# Lecture Notes: Reshaping a Two-Helix Minibinder Against SufBD

The target is a SufBD protein from Eubacteriales, possibly one domain of the full sequence. Everything here, structures and outcomes alike, is computed, and no binding has been measured.

Target sequence: MDVMMERLYDKDTSIAYQYLQELERISEENDSLYPFLERFYEMISNEKYVIRVRGFRLFCKQAKWDAQNQLDERMTSAMVILNDEKPTAVRQALKALEDVAKHKPVLANVMREHVRAIDYMQYKDSMQGLIKKDIDRLLAML

Starting design, 64 residues: NSEARIKEIERLLKILFKLMDKLFKVEAEVEKDGGPPSPAQEREIKLLEAQMDAVREEIKRAAQ

Structure prediction before any mutation:
Amino acid sequence: MDVMMERLYDKDTSIAYQYLQELERISEENDSLYPFLERFYEMISNEKYVIRVRGFRLFCKQAKWDAQNQLDERMTSAMVILNDEKPTAVRQALKALEDVAKHKPVLANVMREHVRAIDYMQYKDSMQGLIKKDIDRLLAML
Amino acid sequence: NSEARIKEIERLLKILFKLMDKLFKVEAEVEKDGGPPSPAQEREIKLLEAQMDAVREEIKRAAQ
């Protein structure tokens, strides 16, 4: 497992992104990566925003396989990323939550509350409209 | 049983990532050369992609 984590932490963002996409593809097909859910969750508090985003995306991809509701227990803490200092992290997090909305309807109320609470006015004008669009799209799924 | 499944998946991921490393190196060489890939490079890419697909199927079976 250290090799997988090493690739996700690669300094070259295009390389790390390709490994992220491969792990997301695997997670869409089967539950092989579900045992690593806690590790994906731990990435969400990393000091570097790109690591937080990669962790959150993989964490949410496990929603389909989460029969024991381990994701549910961690979701409120994980959703701190919705107010990340980096607006691009917020946008990717909102997109990733679509998998949770699809596979975890029991979490709809708590997601709705956190998504509606996003202070998107704190970000650059150019990002505010984009984040609002992402919010509206996710809320329509809840 | 679940520990053995996890170790097998970890082994397979290691193999998959090594194949991806090789593929990225070939693709970087193609880009440096200005593309398109030579016939030899094209054959190597196709072989690597086939090997990666085989490993992906093994991962899927191990997860079942």
């Amino acid at each position: 497992m250290d090799v997988m984590m090493e690739r996700l932490y690669d300094k070259d963002t295009s390389i790390a992104y390709q490994y992220l996409q491969e792990l997301e593809r695997i997670s869409e097909e089967n539950d092989s990566l579900y045992p690593f859910l806690e590790r994906f969750y731990e990435m969400i508090s990393n000091e570097k925003y790109v690591i937080r985003v990669r962790g959150f995306r993989l964490f949410c991809k496990q929603a389909k396989w989460d029969a024991q509701n381990q994701l549910d227990e961690r979701m409120t803490s994980a959703m701190v990323i919705l107010n990340d200092e980096k607006p691009t992290a917020v946008r990717q997090a909102l997109k990733a939550l679509e998998d949770v909305a699809k596979h975890k309807p029991v979490l709809a109320n708590v997601m709705r509350e956190h998504v509606r609470a996003i202070d998107y006015m704190q970000y650059k004008d150019s990002m505010q409209g984009l984040i609002k669009k992402d919010i509206d799209r996710l809320l329509a799924m809840l | 049983n679940s520990e053995a499944r996890i170790k097998e998946i970890e082994r397979l991921l290691k193999i998959l990532f090594k194949l991806m490393d090789k593929l990225f190196k070939v693709e970087a060489e193609v880009e440096k050369d200005g593309g398109p890939p030579s016939p030899a490079q094209e054959r190597e890419i196709k072989l690597l992609e086939a090997q990666m697909d085989a490993v992906r199927e093994e991962i899927k079976r191990a997860a079942q």

The starting design is two helices joined by a loop. Helix 1 supplies most of the modelled interface. Near its beginning, binder Arg5 forms a salt bridge with target Asp31, Ile6 rests on target Pro35 and Phe36, Ile9 meets target Ser32, and Glu10 touches target Met1 and Phe36. Further along, Phe17 sits among target Val3, Met4, Arg7, Tyr19 and Leu23. Leu16 contacts target Glu22, and Met20 covers Tyr19 and Glu22. Asp21 pairs with target Arg7 and hydrogen-bonds to Tyr19, while Phe24 lies on Gln18 and Tyr19. Helix 2 adds Arg56, which pairs with target Glu22 but sits close to the like-charged Arg25, along with Ile59 on target Ile26 and Ala63 on Asn30 and Ser32.

In each section, the parent is the best design so far, and a mutant replaces it only if it is predicted to do better.

## 1. Positions 10, 24, 29 and 31

The first mutant carries four edits in helix 1: glutamate 10 to lysine, phenylalanine 24 to isoleucine, glutamate 29 to glutamine and glutamate 31 to lysine. It is predicted to bind more tightly than the starting design, so all four edits are carried forward. Lys10 keeps the contact with target Phe36 but gives up Met1. Ile24 still covers target Gln18 and Tyr19, so a smaller nonpolar side chain seems sufficient there. Positions 29 and 31 touch nothing on the target before or after. Binder Phe17 also gains a hydrogen bond from its backbone to Tyr19. The edits came together, so none can claim the gain.

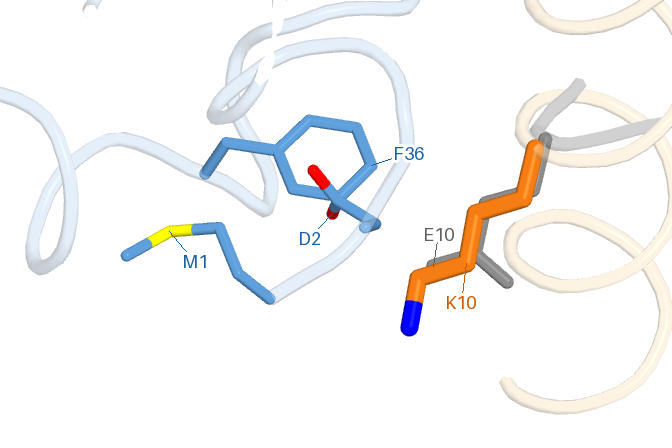
Glutamate 10 to lysine, near target Met1, Asp2 and Phe36, with the old side chain in gray, the new one in orange and the target's residues in blue. In every panel, a dashed line is a polar contact in that particular model; the text counts only contacts that most of the models share.

## 2. Positions 20 and 24

This mutant has two edits in helix 1: methionine 20 to arginine and isoleucine 24 to valine. It is predicted to bind far more weakly, and the parent stays. Arg20 keeps its contact with target Tyr19 and even gains a salt bridge with Glu22. Val24, however, only grazes target Gln18 and Tyr19, which the parent's Ile24 covers well. Valine is the smaller side chain and probably fills that surface less completely, though the arginine may share the blame.

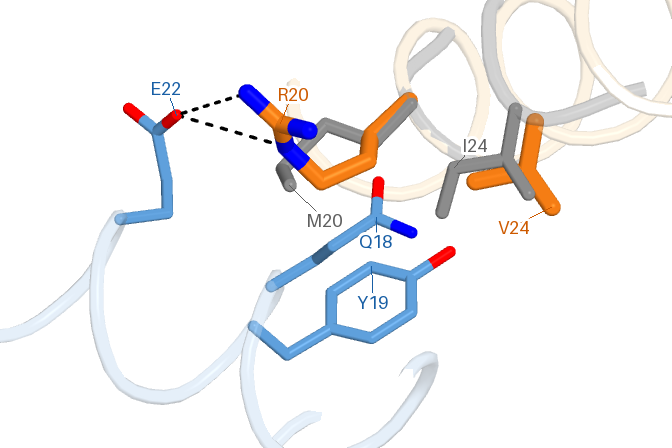
Methionine 20 to arginine and isoleucine 24 to valine, near target Gln18, Tyr19 and Glu22.

## 3. Positions 5, 9, 21 and 60

Here arginine 5 becomes glutamine, isoleucine 9 becomes methionine, aspartate 21 becomes serine and, in helix 2, lysine 60 becomes arginine. The modelled interface deteriorates severely, and the parent is kept. The model no longer places the binder reliably, so there are no new contacts to read. In the parent, Arg5 pairs with target Asp31, Ile9 meets Ser32, Asp21 pairs with Arg7 and hydrogen-bonds to Tyr19, and Lys60 lies lightly against Asn30. Serine has no charge to offer Arg7, which may be part of the problem.

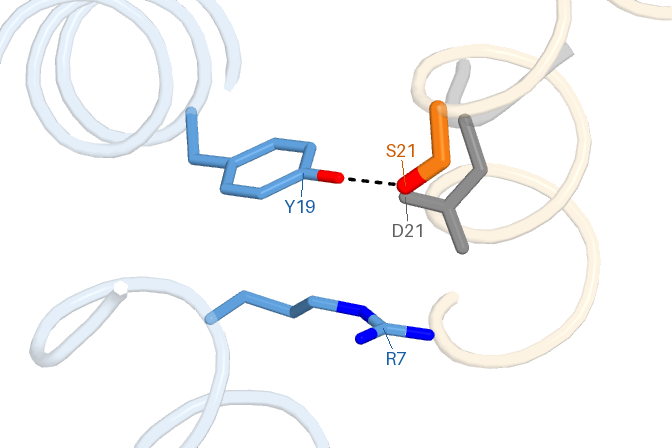
Aspartate 21 to serine, near target Arg7 and Tyr19.

## 4. Positions 9, 13, 17 and 56

The edits are isoleucine 9 to methionine, leucine 13 to valine, phenylalanine 17 to glutamate and, in helix 2, arginine 56 to tyrosine. In silico, this mutant underperforms the parent by a wide margin and is dropped. Its docking cannot be trusted. The parent's Phe17 lies among target Val3, Met4, Arg7, Tyr19 and Leu23, Leu13 rests on Leu33, Ile9 meets Ser32, and Arg56 pairs with Glu22. A likely contributor is the charge that glutamate brings to the largely nonpolar surroundings of position 17.

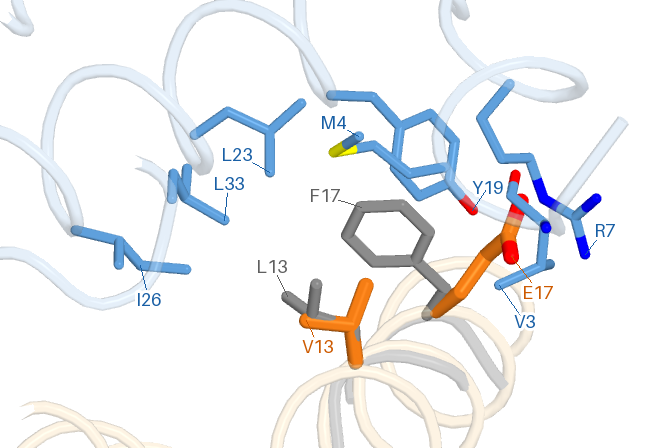
Phenylalanine 17 to glutamate and leucine 13 to valine, laid onto the earlier design's pose, near target Val3, Met4, Arg7, Tyr19, Leu23, Ile26 and Leu33.

## 5. Positions 7 and 19

Two helix 1 residues change: lysine 7 to arginine and leucine 19 to isoleucine. The mutant outperforms the parent in silico, and both edits are carried forward. Neither position meets the target, before or after. The one listed change is a loss, the hydrogen bond from the backbone of binder Phe17 to target Tyr19. The contacts therefore leave the improvement unexplained.

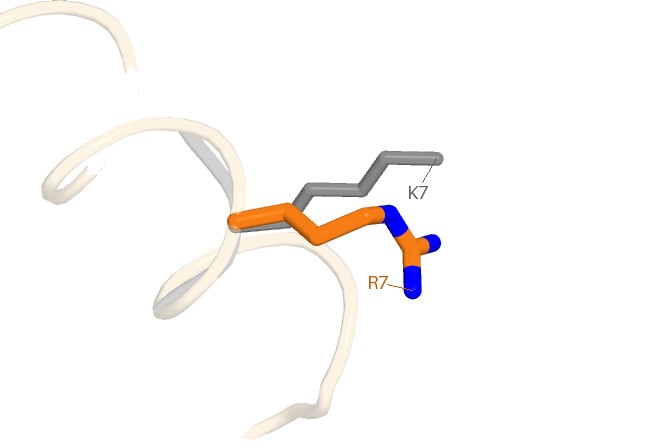
Lysine 7 to arginine, with no target residue close enough to be drawn.

## 6. Positions 5, 21, 59 and 63

This mutant combines arginine 5 to leucine and aspartate 21 to tryptophan in helix 1 with isoleucine 59 to alanine and alanine 63 to leucine in helix 2. The edits together are predicted to impair binding badly, and the parent remains. No dependable arrangement of the two proteins emerges. In the parent, Asp21 pairs with target Arg7 and hydrogen-bonds to Tyr19, Ile59 covers Ile26, Ala63 sits on Asn30 and Ser32, and Arg5 is only lightly in touch with Asp31. Tryptophan is uncharged and cannot replace the salt bridge to Arg7, a plausible factor among several.

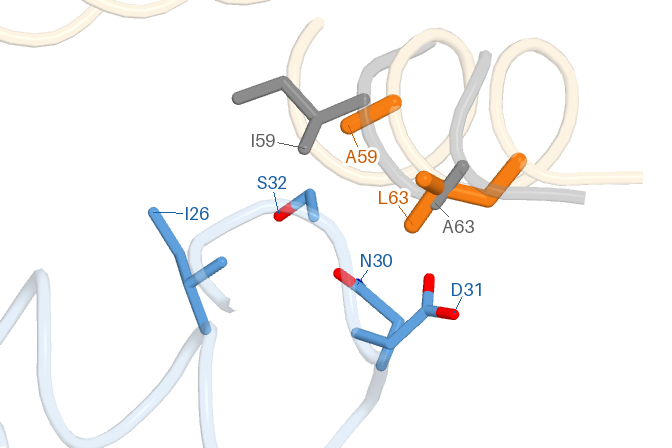
Alanine 63 to leucine and isoleucine 59 to alanine, laid onto the earlier design's pose, near target Ile26, Asn30, Asp31 and Ser32.

## 7. Positions 16, 17, 52 and 60

Leucine 16 becomes tyrosine and phenylalanine 17 becomes isoleucine in helix 1, while methionine 52 becomes leucine and lysine 60 becomes glutamate in helix 2. The mutant is predicted to bind much more weakly than the parent, which is retained. In the parent, Leu16 meets target Glu22, Phe17 spans Val3, Met4, Arg7, Tyr19 and Leu23, and Met52 and Lys60 make only light contact with Glu22 and Asn30. The mutant's own position on the target is too uncertain to interpret, so the contacts cannot say which edit does the harm.

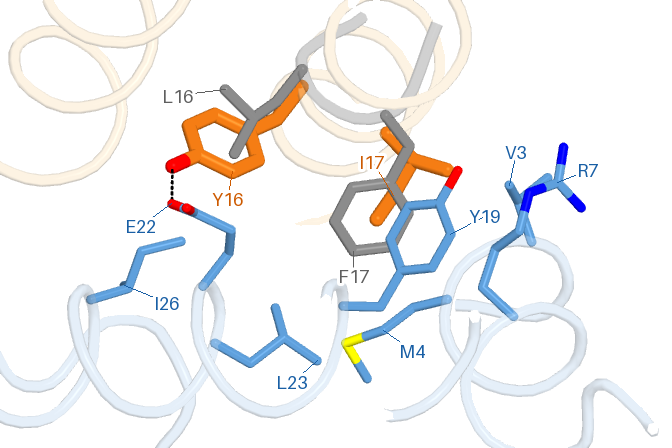
Phenylalanine 17 to isoleucine and leucine 16 to tyrosine, near target Val3, Met4, Arg7, Tyr19, Glu22, Leu23 and Ile26.

## 8. Positions 24 and 59

There is one edit in each helix: isoleucine 24 to leucine and isoleucine 59 to lysine. A steep decline follows in the modelled interface, and neither edit is kept. The parent's Ile24 covers target Gln18 and Tyr19, and its Ile59 rests on Ile26, but the mutant yields no credible placement. Lysine brings a charge to a spot facing nonpolar Ile26, which may explain some of the loss. The leucine cannot be cleared, since the two edits were not separated.

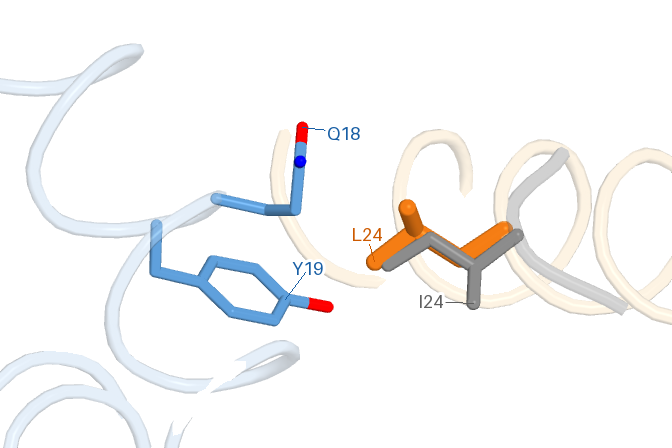
Isoleucine 24 to leucine, near target Gln18 and Tyr19.

## 9. Positions 9, 10, 13 and 17

All four edits lie in helix 1: isoleucine 9 to methionine, lysine 10 to glutamate, leucine 13 to glutamate and phenylalanine 17 to valine. They are predicted to weaken binding greatly, so the parent stands. In the parent, Ile9 meets target Ser32, Lys10 touches Phe36, Leu13 rests on Leu33, and Phe17 reaches Val3, Met4, Arg7, Tyr19 and Leu23. The mutant is left without a reliable binding position. Glutamate 13 would set a charge against nonpolar Leu33, a probable but unisolated cause.

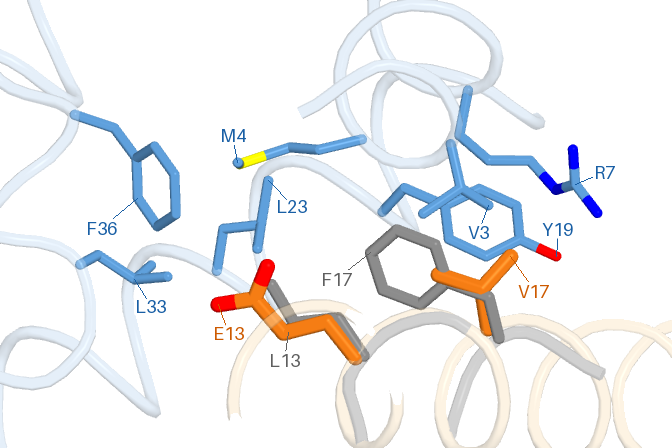
Phenylalanine 17 to valine and leucine 13 to glutamate, laid onto the earlier design's pose, near target Val3, Met4, Arg7, Tyr19, Leu23, Leu33 and Phe36.

## 10. Positions 1, 13, 20 and 63

The edits are asparagine 1 to tyrosine, leucine 13 to threonine, methionine 20 to phenylalanine and alanine 63 to glycine. Compared with the parent, the mutant fares far worse in silico and is set aside. The parent's Asn1 is clear of the target, but Leu13 rests on target Leu33, Met20 covers Tyr19 and Glu22, and Ala63 sits on Asn30 and Ser32. The model cannot settle how the mutant docks. Threonine is smaller and more polar than leucine, so it is probably a poorer match for Leu33.

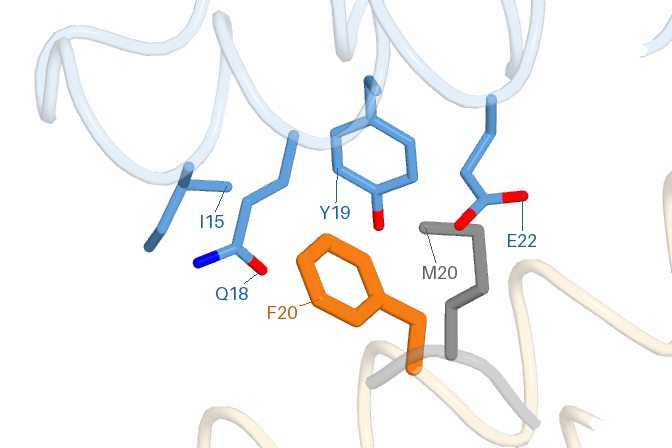
Methionine 20 to phenylalanine, near target Ile15, Gln18, Tyr19 and Glu22.

## 11. Positions 1, 21, 52 and 63

Asparagine 1 becomes glutamine, aspartate 21 becomes glutamate, methionine 52 becomes leucine and alanine 63 becomes valine. Binding is predicted to be impaired by a large margin, and the parent is retained. This time the contacts can be read. Glu21 keeps the salt bridge with target Arg7 but loses the hydrogen bond to Tyr19, and the unedited Ile24 loses its contact with Tyr19 too. Val63 still sits on Asn30 and Ser32, Leu52 gives up a light touch on Glu22, and position 1 stays clear of the target. Glutamate has the right charge but is longer than aspartate, which may be why it serves Tyr19 less well.

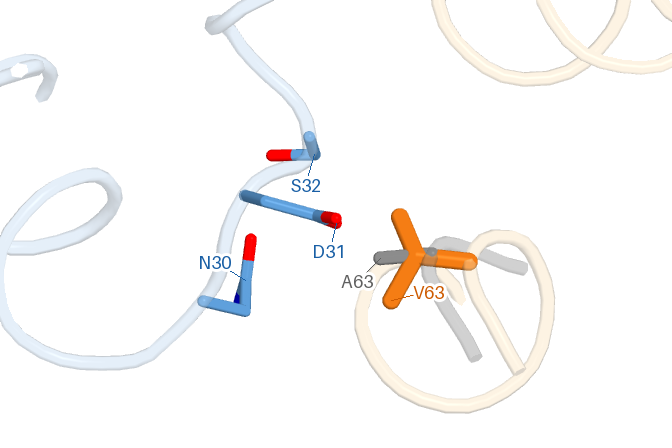
Alanine 63 to valine, near target Asn30, Asp31 and Ser32.

## 12. Positions 5, 17, 27 and 46

Arginine 5 becomes lysine, phenylalanine 17 becomes alanine and glutamate 27 becomes lysine in helix 1, and lysine 46 becomes alanine in helix 2. The modelled interface improves, and all four edits join the parent. Ala17 keeps target Val3 and Met4, releases the side-chain contacts with Arg7, Tyr19 and Leu23, and hydrogen-bonds to Tyr19 through its backbone. Nearby, binder Leu13 gains Met4 and Phe36, and Met20 gains Met4. In exchange, Ile6 loses Phe36 and Ile59 loses Ile26. Lys5 still only brushes Asp31, and positions 27 and 46 have no target contact. The small alanine may make room for its neighbors around Met4, though the edits were not tested apart.

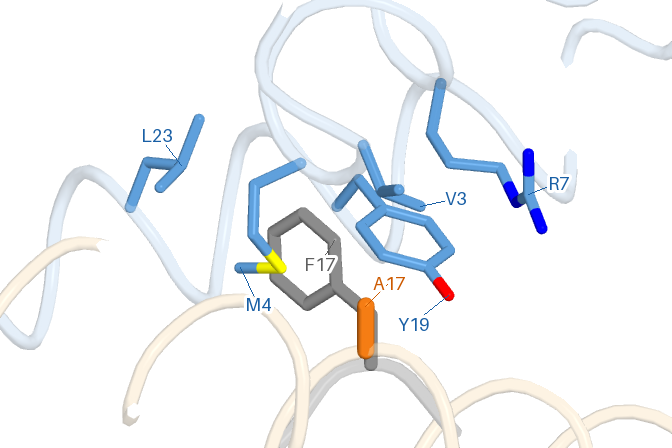
Phenylalanine 17 to alanine, near target Val3, Met4, Arg7, Tyr19 and Leu23.

## 13. Positions 5, 13, 21 and 24

In helix 1, lysine 5 becomes arginine, leucine 13 becomes glutamate, aspartate 21 becomes glutamate and isoleucine 24 becomes serine. The mutant is predicted to bind far less tightly than the parent, and none of the edits is kept. Leu13 now rests on target Met4, Leu33 and Phe36, while Asp21 serves Arg7 and Tyr19 and Ile24 covers Gln18 and Tyr19. With the edits in place, no binding arrangement can be relied on. A charged glutamate is likely a poor match for the nonpolar group around position 13.

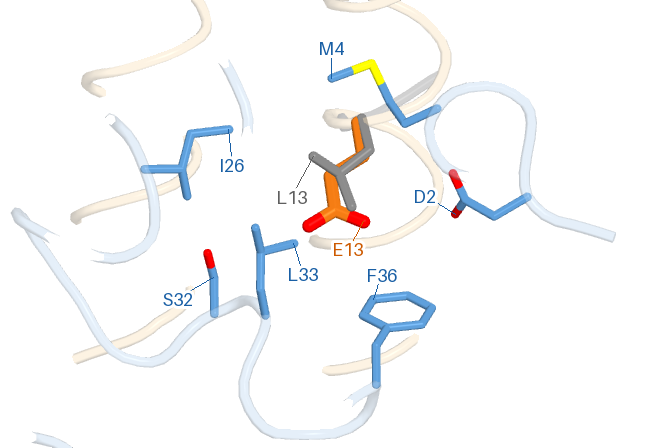
Leucine 13 to glutamate, laid onto the earlier design's pose, near target Asp2, Met4, Ile26, Ser32, Leu33 and Phe36.

## 14. Positions 13 and 56

This mutant pairs leucine 13 to tyrosine with arginine 56 to lysine. The modelled interface is essentially unchanged in quality, and the parent stays. The contacts do shift. Tyr13 keeps target Met4 and Leu33, trades Phe36 for Ile26 and Ser32, and hydrogen-bonds to Ser32. Lys56 holds the salt bridge with Glu22, leaves Arg25 and reaches Ile26. Elsewhere, Leu16 swaps Glu22 for Met4 and Met52 firms up on Glu22, but Ile6 loses Pro35 and Lys10 loses Phe36. The gains and losses appear to offset each other.

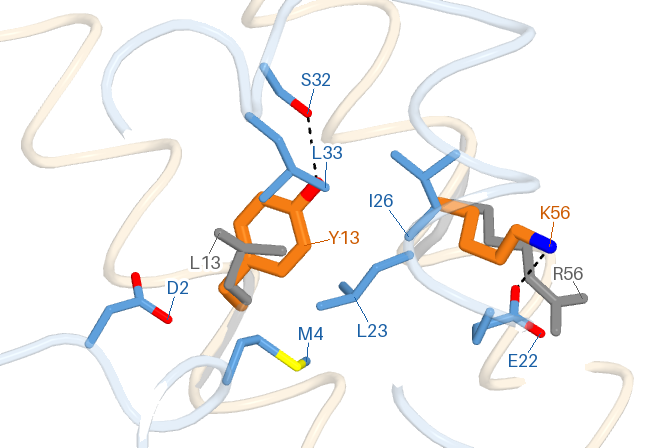
Leucine 13 to tyrosine and arginine 56 to lysine, near target Asp2, Met4, Glu22, Leu23, Ile26, Ser32 and Leu33.

## 15. Positions 1, 17, 20 and 43

The edits are asparagine 1 to serine, alanine 17 to glutamate, methionine 20 to leucine and arginine 43 to alanine. In silico the mutant falls far behind the parent and is discarded. Glu17 shifts to target Arg7 and Tyr19, losing Val3, Met4 and the backbone hydrogen bond to Tyr19. Leu20 keeps Tyr19 and Glu22 but loses Met4. Helix 2 gains some contacts, with Met52 on Glu22 and both Arg56 and Ile59 on Ile26, yet they do not rescue the result. Positions 1 and 43 touch nothing. A charge at position 17 probably suits nonpolar Val3 and Met4 badly.

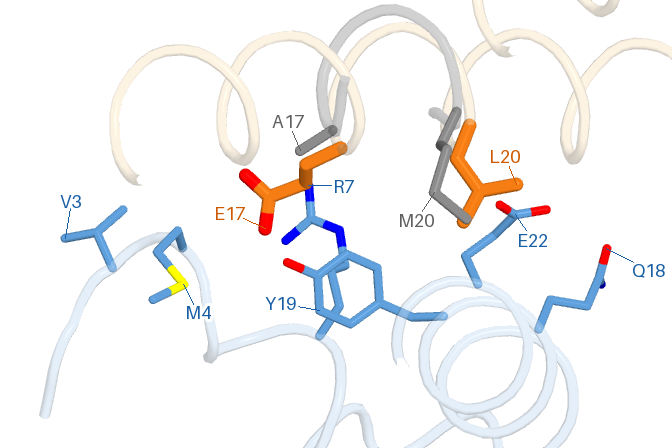
Alanine 17 to glutamate and methionine 20 to leucine, near target Val3, Met4, Arg7, Gln18, Tyr19 and Glu22.

## 16. Positions 6, 20, 21 and 52

Isoleucine 6 becomes leucine, methionine 20 becomes glycine, aspartate 21 becomes valine and methionine 52 becomes glutamine. Together they are predicted to weaken binding drastically, and the parent is unchanged. In the parent, Ile6 meets target Pro35, Met20 covers Met4, Tyr19 and Glu22, Asp21 serves Arg7 and Tyr19, and Met52 lightly touches Glu22. The mutant's placement is not credible enough to analyze. Valine has no charge for Arg7, which likely contributes.

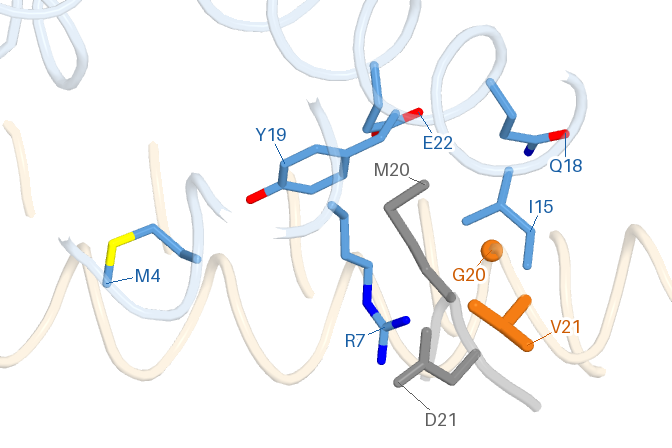
Methionine 20 to glycine and aspartate 21 to valine, near target Met4, Arg7, Ile15, Gln18, Tyr19 and Glu22.

## 17. Positions 2 and 54

Serine 2 becomes glutamate in helix 1, and alanine 54 becomes glycine in helix 2. Predicted binding is about the same as the parent's, and the edits are not carried forward. Neither residue contacts the target in either version, which agrees with the small effect.

## 18. Positions 10, 13, 21 and 24

Four helix 1 residues change: lysine 10 to arginine, leucine 13 to alanine, aspartate 21 to glutamate and isoleucine 24 to threonine. The modelled interface deteriorates heavily, so the parent is kept. Its Lys10 touches target Phe36, Leu13 rests on Met4, Leu33 and Phe36, Asp21 serves Arg7 and Tyr19, and Ile24 covers Gln18 and Tyr19. The mutant finds no secure position on the target. Alanine is probably too small to replace leucine at position 13, but other edits may matter as much.

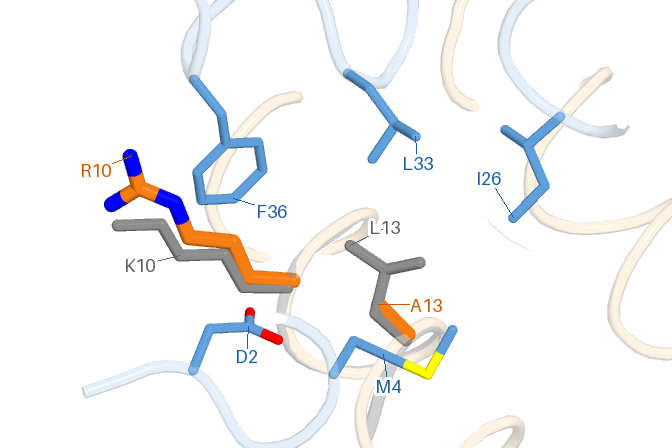
Leucine 13 to alanine and lysine 10 to arginine, laid onto the earlier design's pose, near target Asp2, Met4, Ile26, Leu33 and Phe36.

## 19. Positions 60 and 63

Both edits are in helix 2: lysine 60 to glycine and alanine 63 to glycine. The mutant is predicted to bind far more weakly than the parent, which stays in place. Gly63 loses target Asn30 and keeps only faint contact with Asp31 and Ser32, while Gly60 lies lightly near Asn30 and Ser32. Met52 gains Glu22, and Arg56 and Ile59 gain Ile26, without making up the difference. Glycine has no side chain to cover Asn30 and Ser32 as Ala63 does, a likely part of the loss.

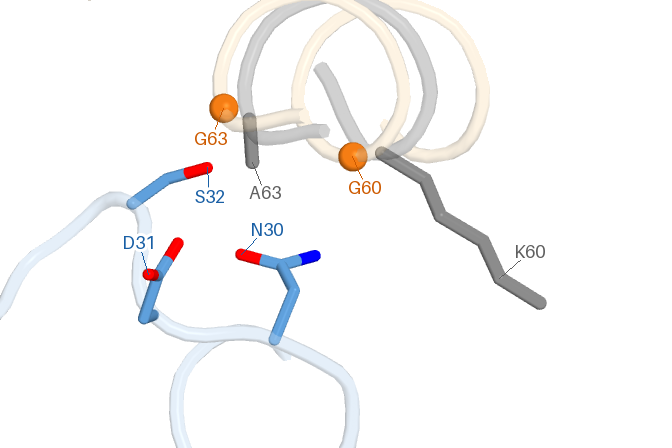
Alanine 63 to glycine and lysine 60 to glycine, near target Asn30, Asp31 and Ser32.

## The Final Design

The best design is the parent formed in section 12, which combines the edits of sections 1, 5 and 12. It is predicted to bind far more tightly than the starting design, and its modelled interface is confident.

Final design: NSEAKIREIKRLLKILAKIMDKLIKVKAQVKKDGGPPSPAQEREIALLEAQMDAVREEIKRAAQ

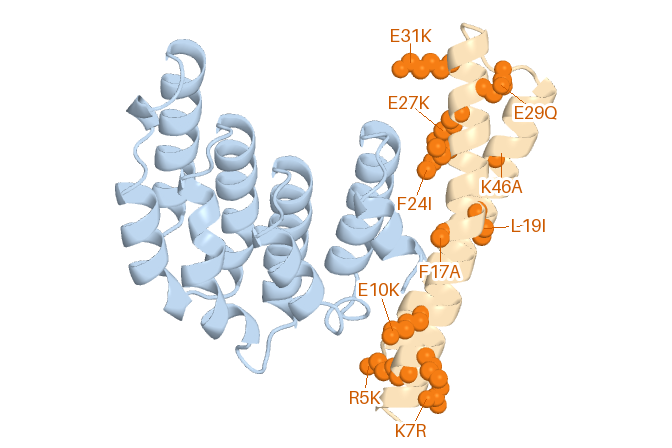
The whole final complex, with the target in pale blue, the binder in pale orange and the side chains that differ from the start as orange spheres.

## What This Target Wants from a Binder

The predictions favor a helix 1 that matches a nonpolar patch on the target, formed by Val3, Met4, Leu33 and Phe36, and then the more polar stretch of Arg7, Gln18, Tyr19 and Glu22.

At binder position 13, they favor a sizeable, mostly nonpolar side chain. Leucine serves well, and tyrosine held level alongside a change at 56. Valine, threonine, alanine and glutamate all appeared in much weaker mutants, though always with other edits. Position 17 accepts a small alanine beside Val3 and Met4, and glutamate is best avoided there, having accompanied large losses from both phenylalanine and alanine.

Position 21 favors aspartate, which serves both Arg7 and Tyr19. Uncharged replacements and the longer glutamate all came with large losses, never in isolation. Isoleucine is the favored choice at 24 and methionine at 20. Every replacement tried for either one fared far worse, again in company.

In helix 2, a positive side chain at 56 can pair with Glu22, and lysine looks as usable as arginine. Alanine suits position 63 against Asn30 and Ser32, while glycine there is a risk. Ile59 is best left nonpolar, on thinner evidence.

Finally, residues away from the interface still matter: the edits at 7 and 19 improved the prediction without touching the target, for reasons the contacts do not reveal.